# Reading a nanobody interface with a CENP-V/GFA domain-containing protein

The starting design was a 122-residue nanobody (VHH) modelled against a CENP-V/GFA domain-containing protein. No experiments informed this work: the structures and binding effects alike are computed predictions.

Target: MMPEFPMSGGCQCGAVRYSAGGLLDNPHVCHCRMCQKATGNFFAALVGVPRAVLTWTRGTPAVFESSAGIERGFCRDCGTPLFYHRRSGGHVSITIGSFDDPGAIPLVSESSRDLAAPQLGQLGHLPFDASMEEEDPEAAARIAASSRQHPDHDTQGWHAPD

Starting nanobody: QVQLAESGGGLVQAGGSLRLSCAASGRTDSLGVMGWFRQAPGKERDFVAGINLVNDRTYYADSVKGRFTITRDNYKNTLYLQMDSLKPEDTAVYYCKGYYKRGGLISLDSVWGQGTLVTVSS

Here is the predicted structure of the unmutated complex.
């Protein structure tokens, strides 16, 4: 089933939000070292949004020029990585995890597979640790009650607790 | 397959206005998004204004909001960019771009026009 547009998203703290009026047909994982560094992860999961239908609906990302003509956007306040963008290009590659409903965006390809973290082969084969809810339910409740994470939908006038 | 042809560029004094046209021909019903981009001397191509052709929502770069207006004429298959309150920093070659539909998504494949030069003098 195709997603309904526009699709919203943003950073963890809610200081930067966007609206995507369409997606390219390229949701993918990039394994390259720059993507690993930029996201602090084994890879970046990205989907293109044509610049012509991308709106920053709250704030604007901070930008790091990671190489000539290549911009990587993130939230200055909470650090969430938001985009990769070739300055001359017609689309912005948005981090799939920053969408409000990332599960609506299935992956279709990978790039730089030869650079993939070898630990990816361990996923699905590792023992499960007990959840915080199981180990320390009072701590889990305190974390949930004090969360400063923006909800997974657009808001007006939202303020983090405390 | 779609071809795009820009026109309407020229020399104008600061504070003036121009209207750019982008005539689309061929299988124009295959487009899902269109937009205007510009490339100033010594700089990379940058976004100016866009429109989603399915729902007619429009989008603008912050540097042109309130001064530029994107519109289209479905009968003529033409996209327009009305540029008011022009500044010397608006000097650039302006390009029209079309993005093809693919199902409910937008194809990475796209088409550019040849460009039209806008020069804003003080």
């Amino acid at each position: 089933m195709m997603p309904e547009f526009p699709m919203s998203g943003g950073c963890q703290c809610g200081a930067v939000r966007y609206s995507a009026g369409g997606l390219l047909d390229n949701p993918h994982v990039c394994h390259c070292r720059m993507c690993q560094k930029a996201t602090g992860n084994f890879f970046a999961a990205l989907v293109g949004v044509p610049r012509a239908v991308l709106t920053w609906t709250r704030g604007t990302p901070a930008v790091f020029e990671s190489s000539a003509g290549i911009e990587r956007g993130f939230c200055r306040d909470c650090g969430t990585p938001l985009f990769y963008h070739r300055r001359s290009g017609g689309h912005v590659s948005i981090t799939i995890g920053s969408f409000d409903d990332p599960g609506a965006i299935p992956l279709v390809s990978e790039s730089s597979r030869d650079l993939a973290a070898p630990q990816l082969g361990q996923l699905g084969h590792l023992p499960f640790d007990a959840s915080m809810e199981e180990e320390d339910p009072e701590a889990a409740a305190r974390i949930a009650a004090s969360s400063r994470q923006h909800p997974d939908h657009d808001t007006q006038g939202w303020h983090a607790p405390d | 397959q779609v071809q795009l042809a820009e026109s309407g560029g020229g020399l104008v004094q600061a504070g003036g206005s121009l209207r750019l046209s982008c005539a689309a021909s061929g299988r124009t019903d295959s487009l899902g998004v269109m937009g205007w981009f510009r490339q100033a001397p010594g700089k990379e191509r940058d976004f100016v204004a866009g429109i989603n052709l399915v729902n007619d929502r429009t989008y603008y770069a912050d540097s042109v909001k309130g001064r530029f207006t994107i519109t289209r004429d479905n009968y003529k298959n033409t996209l327009y960019l009305q540029m008011d309150s022009l500044k010397p920093e608006d000097t650039a070659v302006y390009y029209c771009k079309g993005y093809y539909k693919r199902g409910g998504l937008i194809s990475l494949d796209s088409v550019w026009g040849q460009g039209t030069l806008v020069t804003v003098s003080s």

Residues are numbered sequentially along each chain, without an antibody numbering scheme. The binder's CDR3 lay along a target loop, where I106 made backbone hydrogen bonds with target L23 and D25, and R102 formed a salt bridge with D25. Binder V33, F37, F47 and Y59 covered the target's R51–V53 stretch, and binder D46 paired with R51.

Each trial edited the best design so far, called the parent, and was compared with it.

## Trial 1: L105F + I106V

In CDR3, L105 rested against target M2, F5 and D25, while I106 contacted L24 and P50. The predicted effect was negative, and the edits were dropped. The variant could not be placed reliably on the target. Valine may have underfilled the space by L24 and P50, but neither edit was isolated.

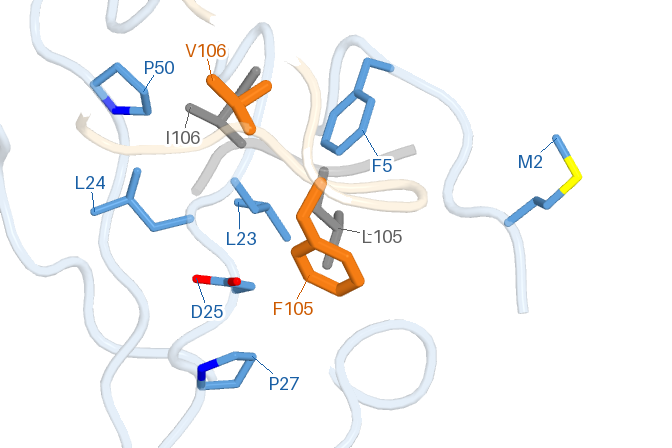
L105F + I106V near target M2, F5, L24, D25 and P50, with old side chains gray, new ones orange and target residues blue. Dashes in these pictures mark polar contacts in a single prediction; the discussion ignores those that don't recur across predictions.

## Trial 2: L105V + L108F

L105 again left its contacts with target M2, F5 and D25, while L108, also in CDR3, had only grazed L24, D25 and H91. This pair had a negative predicted effect, and its binding position was uncertain. Lost reach at 105 or extra bulk at 108 could have been responsible.

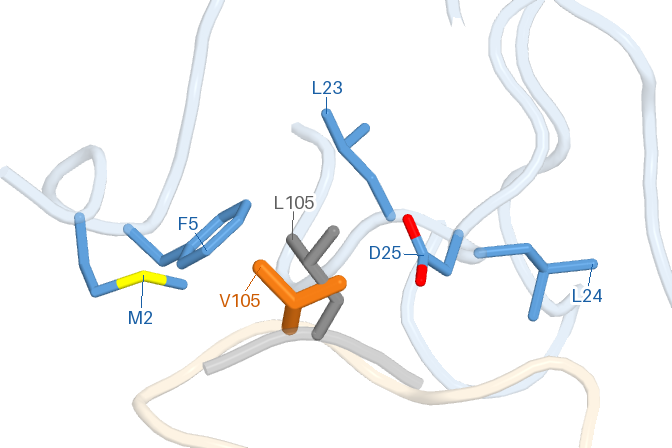
L105V near target M2, F5 and L23–D25.

## Trial 3: Y59F

Y59 in CDR2 lay against target A52 and V53. Removing its hydroxyl had a negative predicted effect and left no dependable model of the complex. The hydroxyl therefore seemed to matter, although the parent's contacts showed no hydrogen bond to explain why.

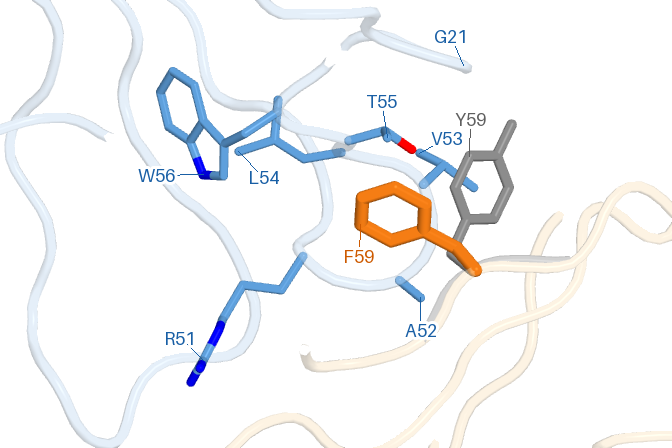
Y59F, overlaid on the parent's pose, near target R51–W56.

## Trial 4: K97R + G104L

Both CDR3 residues were peripheral, with K97 brushing target G90 and G104 brushing M2 and F5. The prediction was negative, with no clear binding arrangement. Either larger side chain might have crowded its surroundings.

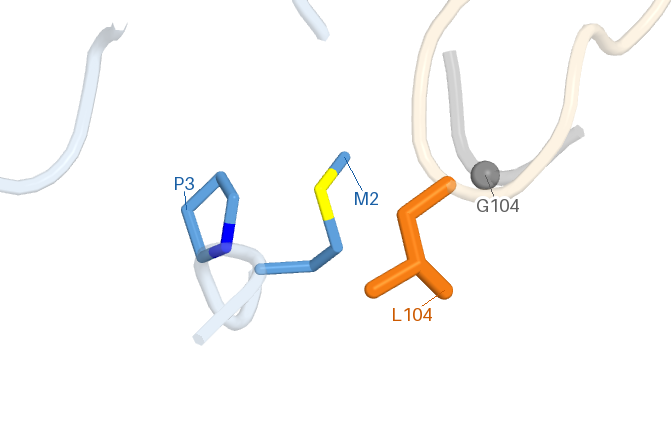
G104L near target M2 and P3.

## Trial 5: R57Y + L105R

R57 in CDR2 touched target P6, and L105 touched M2, F5 and D25. The predicted effect was about neutral, so the parent stayed.

Y57 kept the P6 contact, while R105 lay along target L24, D25 and P27. Binder F37, N55 and Y59 gained contacts, but E44 lost its hydrogen bond to the backbone of target S88. These gains and losses may have cancelled.

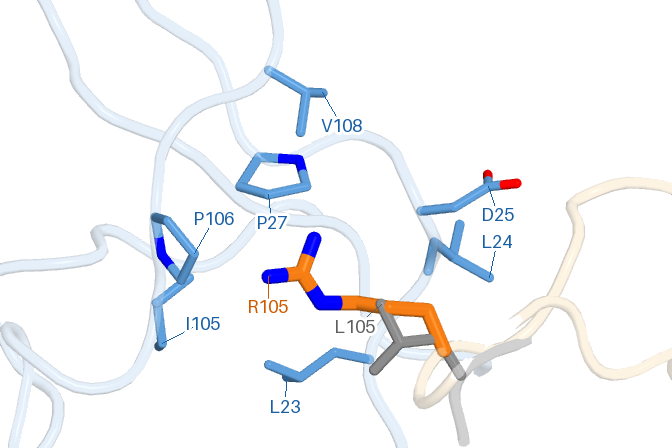
L105R near target L23–D25, P27, I105 and P106.

## Trial 6: V33A + G50H

V33 in CDR1 contacted target V53, and G50 in CDR2 just reached A52. Here the predicted effect was strongly negative, and the model settled on no trustworthy placement. Alanine may have weakened a hydrophobic contact, or histidine may have intruded where only glycine fitted.

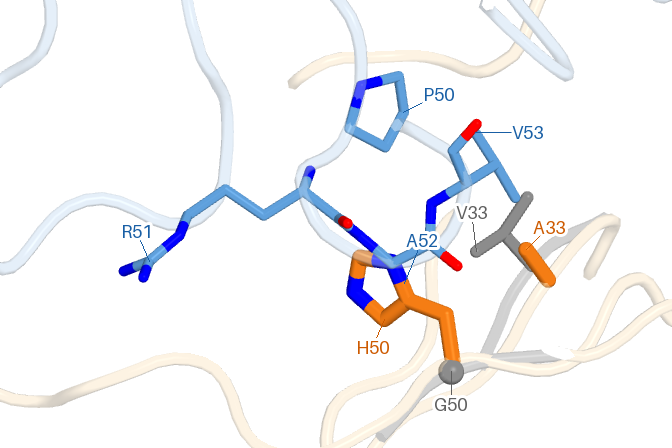
V33A + G50H, overlaid on the parent's pose, near target P50–V53.

## Trial 7: I106L

I106 sat against target L24 and P50, its backbone bonded to L23 and D25. The predicted effect was positive, and this variant became the parent.

Leucine preserved those interactions and added side-chain contact with target G22 and L23. Nearby, binder Y99 reached target L24, L105 reached L23, and L108 reached N26. Leucine branches one carbon farther from the backbone than isoleucine, which probably let the loop settle more closely.

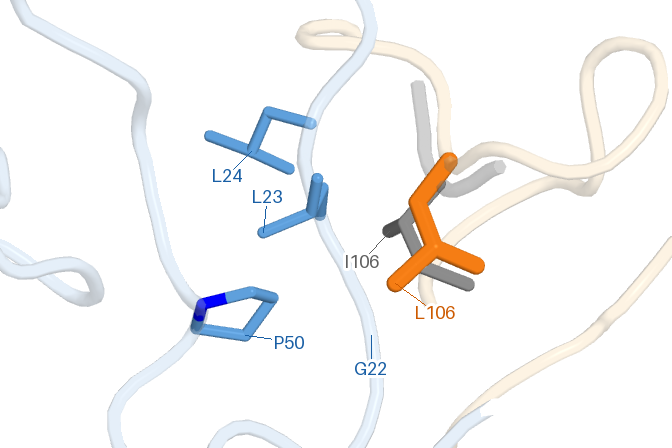
I106L among target G22–L24 and P50.

## Trial 8: Y59K + L106D

Y59 covered target A52 and V53, while L106 nestled among G22, L23, L24 and P50. A large negative effect was predicted, and the binding position became uncertain. Both edits put charge against largely nonpolar surfaces, where the cost of shedding water would probably go unrepaid.

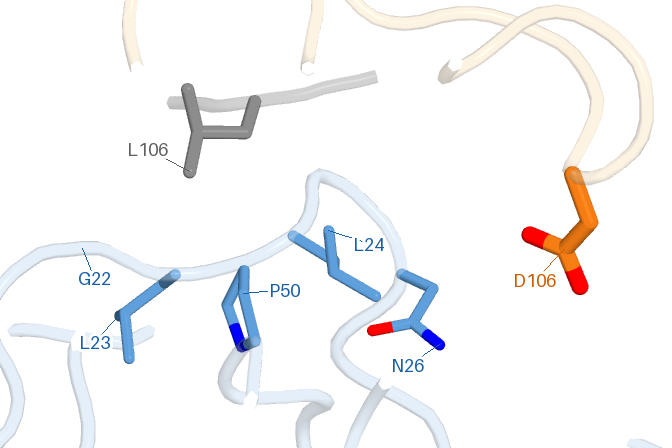
L106D, overlaid on the parent's pose, near target G22–L24, N26 and P50.

## Trial 9: G104P + S107V

In CDR3, G104 skimmed target M2 and F5, and S107 skimmed L24 and D25. The predicted effect was essentially nil, and neither edit was kept.

P104 pressed against target M2 and P3, while V107 remained marginal. Binder E44, R57 and L106 lost contact with target R87, P6 and L23, respectively, perhaps offsetting the proline's contribution.

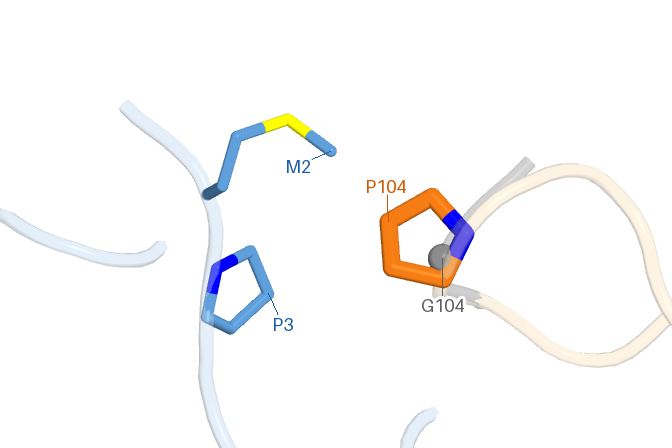
G104P beside target M2 and P3.

## Trial 10: L105E + S107N

L105 now contacted target M2, L23, L24 and D25, while S107 lay at the edge of L24 and D25. The prediction turned sharply negative, without a reliable placement. Glutamate at 105 may have been repelled by D25 while sacrificing nonpolar contact, though asparagine's share was unknown.

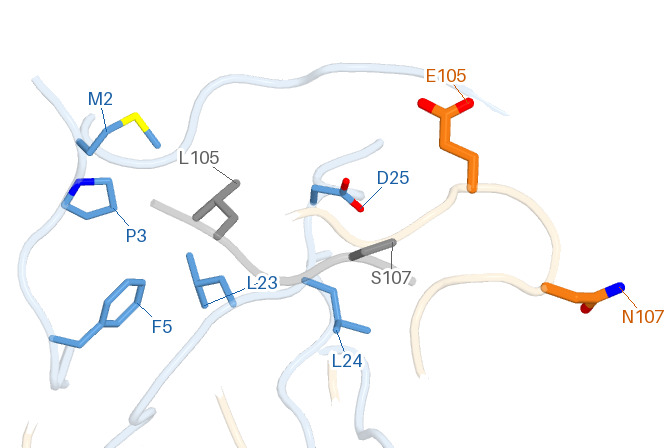
L105E + S107N, overlaid on the parent's pose, near target M2, P3, F5 and L23–D25.

## Trial 11: G32A + L105Y

G32 in CDR1 had no persistent target contact, whereas L105 met M2 and L23–D25. Together the edits had a positive predicted effect, and both were carried forward.

Y105 lay against target P3, L23 and D25. A32 still made no steady contact, and binder R57 lost target P6. Tyrosine's ring and hydroxyl plausibly suited this mixed nonpolar and polar surface, but alanine might also have helped by stiffening CDR1.

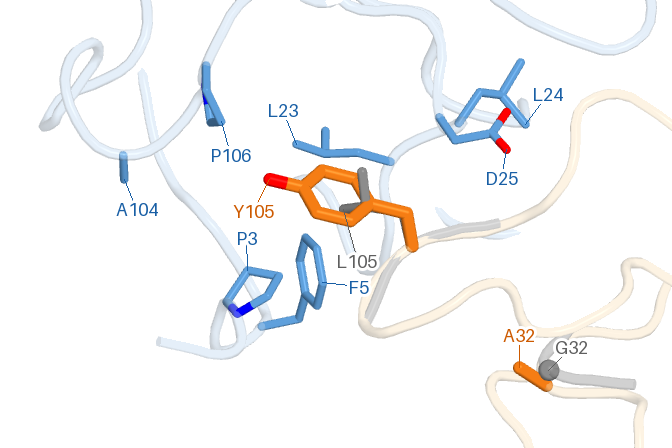
G32A + L105Y, with target P3, F5, L23–D25, A104 and P106.

## Trial 12: N55T + Y99F

N55 in CDR2 made no lasting contact, and Y99 in CDR3 leaned on target P50. The predicted effect came out negative, leaving the parent in place.

F99 retained P50, and T55 remained unengaged, so the contact changes did not explain the result. One possibility was the missing hydroxyl, since Y99 had hydrogen-bonded to the backbone of target G90 in the starting design.

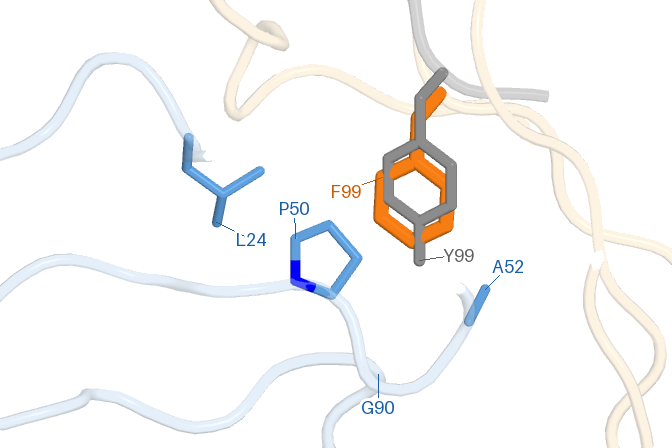
Y99F near target L24, P50, A52 and G90.

## Trial 13: L106A

L106 filled the space between target G22–L24 and P50. Shortening it had a strongly negative predicted effect, and no credible docking emerged. Alanine can form the same backbone hydrogen bonds, so this single edit suggested that they needed the support of a well-fitting hydrophobic side chain.

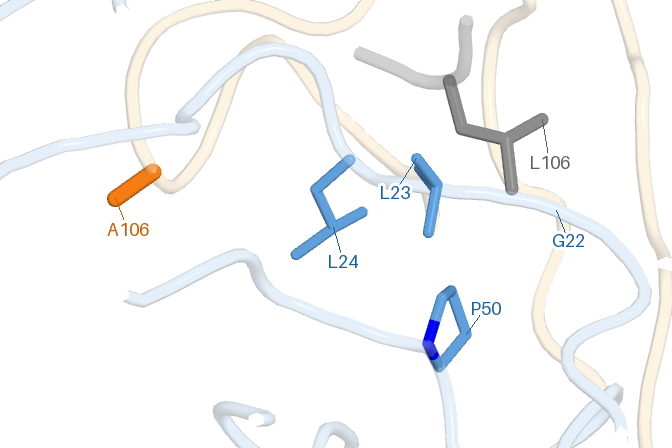
L106A, overlaid on the parent's pose, near target G22–L24 and P50.

## Trial 14: R102Y + G103L

In CDR3, R102 formed a salt bridge with target D25, and G103 lightly touched M2. The predicted effect was negative, and the pair was discarded.

Y102 still contacted D25 but could not pair charges with it. L103 only grazed target M2 and P3, while binder Y59 gained contact with target L54. The lost salt bridge was a likely cost, although replacing glycine may also have strained the loop.

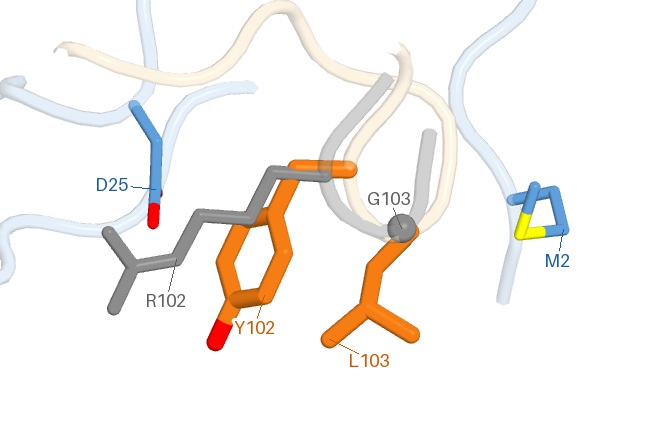
R102Y + G103L near target M2 and D25.

## Trial 15: S107E + L108S

S107 scarcely met target L24 and D25. L108 contacted L24 and N26, and its backbone hydrogen-bonded to D25. A positive effect was predicted, and the variant became the parent.

S108 kept the backbone bond and added a side-chain hydrogen bond to target D25, a plausible source of the gain. E107 remained peripheral, which may explain why its charge was tolerated near D25.

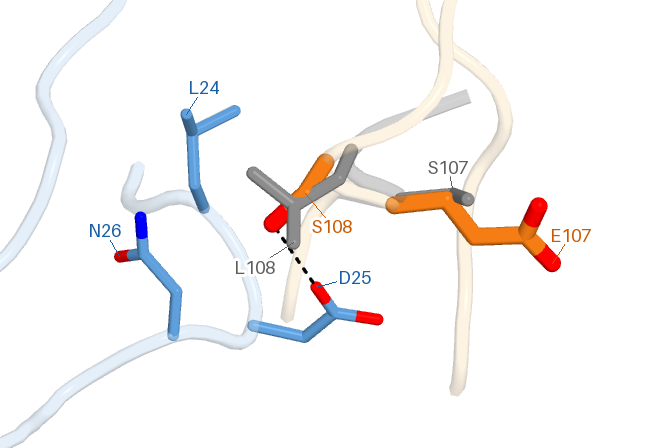
S107E + L108S beside target L24, D25 and N26.

## Trial 16: L53F + N55L

Neither L53 nor N55, both in CDR2, contacted the target consistently. The predicted effect was positive, and both edits were kept.

L55 settled against target F5 and G21, while F53 made no steady contact. Binder R45, N52 and K97 gained contacts with target S88, V53 and G90, respectively. Leucine probably reached a nonpolar patch that asparagine and threonine had not engaged, though an indirect contribution from F53 remained possible.

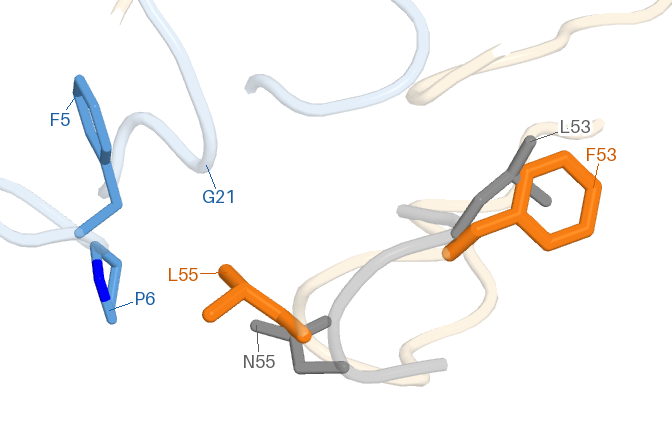
L53F + N55L, with target F5, P6 and G21.

## The final design

The best design overall came from trial 16 and carried G32A + L53F + N55L + L105Y + I106L + S107E + L108S. Its predicted binding was far better than that of the start, and its interface was modelled with confidence.

Final nanobody: QVQLAESGGGLVQAGGSLRLSCAASGRTDSLAVMGWFRQAPGKERDFVAGINFVLDRTYYADSVKGRFTITRDNYKNTLYLQMDSLKPEDTAVYYCKGYYKRGGYLESDSVWGQGTLVTVSS

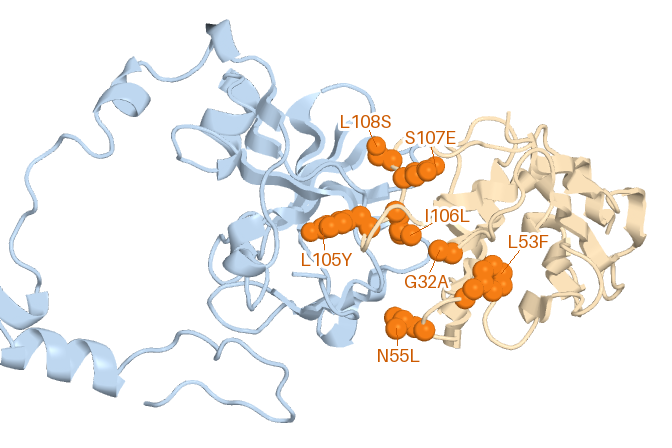
The final complex, with the target pale blue, the binder pale orange and side chains that differ from the start as orange spheres.

## What this target wants from a binder

The predictions favored a CDR3 bonded backbone to backbone with target L23 and D25, with leucine at binder position 106 filling the space by G22–L24 and P50. Single edits gave the clearest support to this leucine and to tyrosine at 59, over target A52 and V53.

Paired edits pointed, less certainly, to binder R102 and S108 as polar partners for target D25, Y105 by P3 and L23, L55 by F5 and G21, and Y99 by P50 and G90. Binder F37, D46 and F47 surrounded target R51 in both the starting and final designs but were never varied.

The predictions disfavored shortening the side chain at binder 106 or removing the hydroxyl at 59. With the blame shared between paired edits, they also argued against charge at 59 or 106, an acid at 105, losing the positive charge at 102, and shrinking V33 while enlarging G50.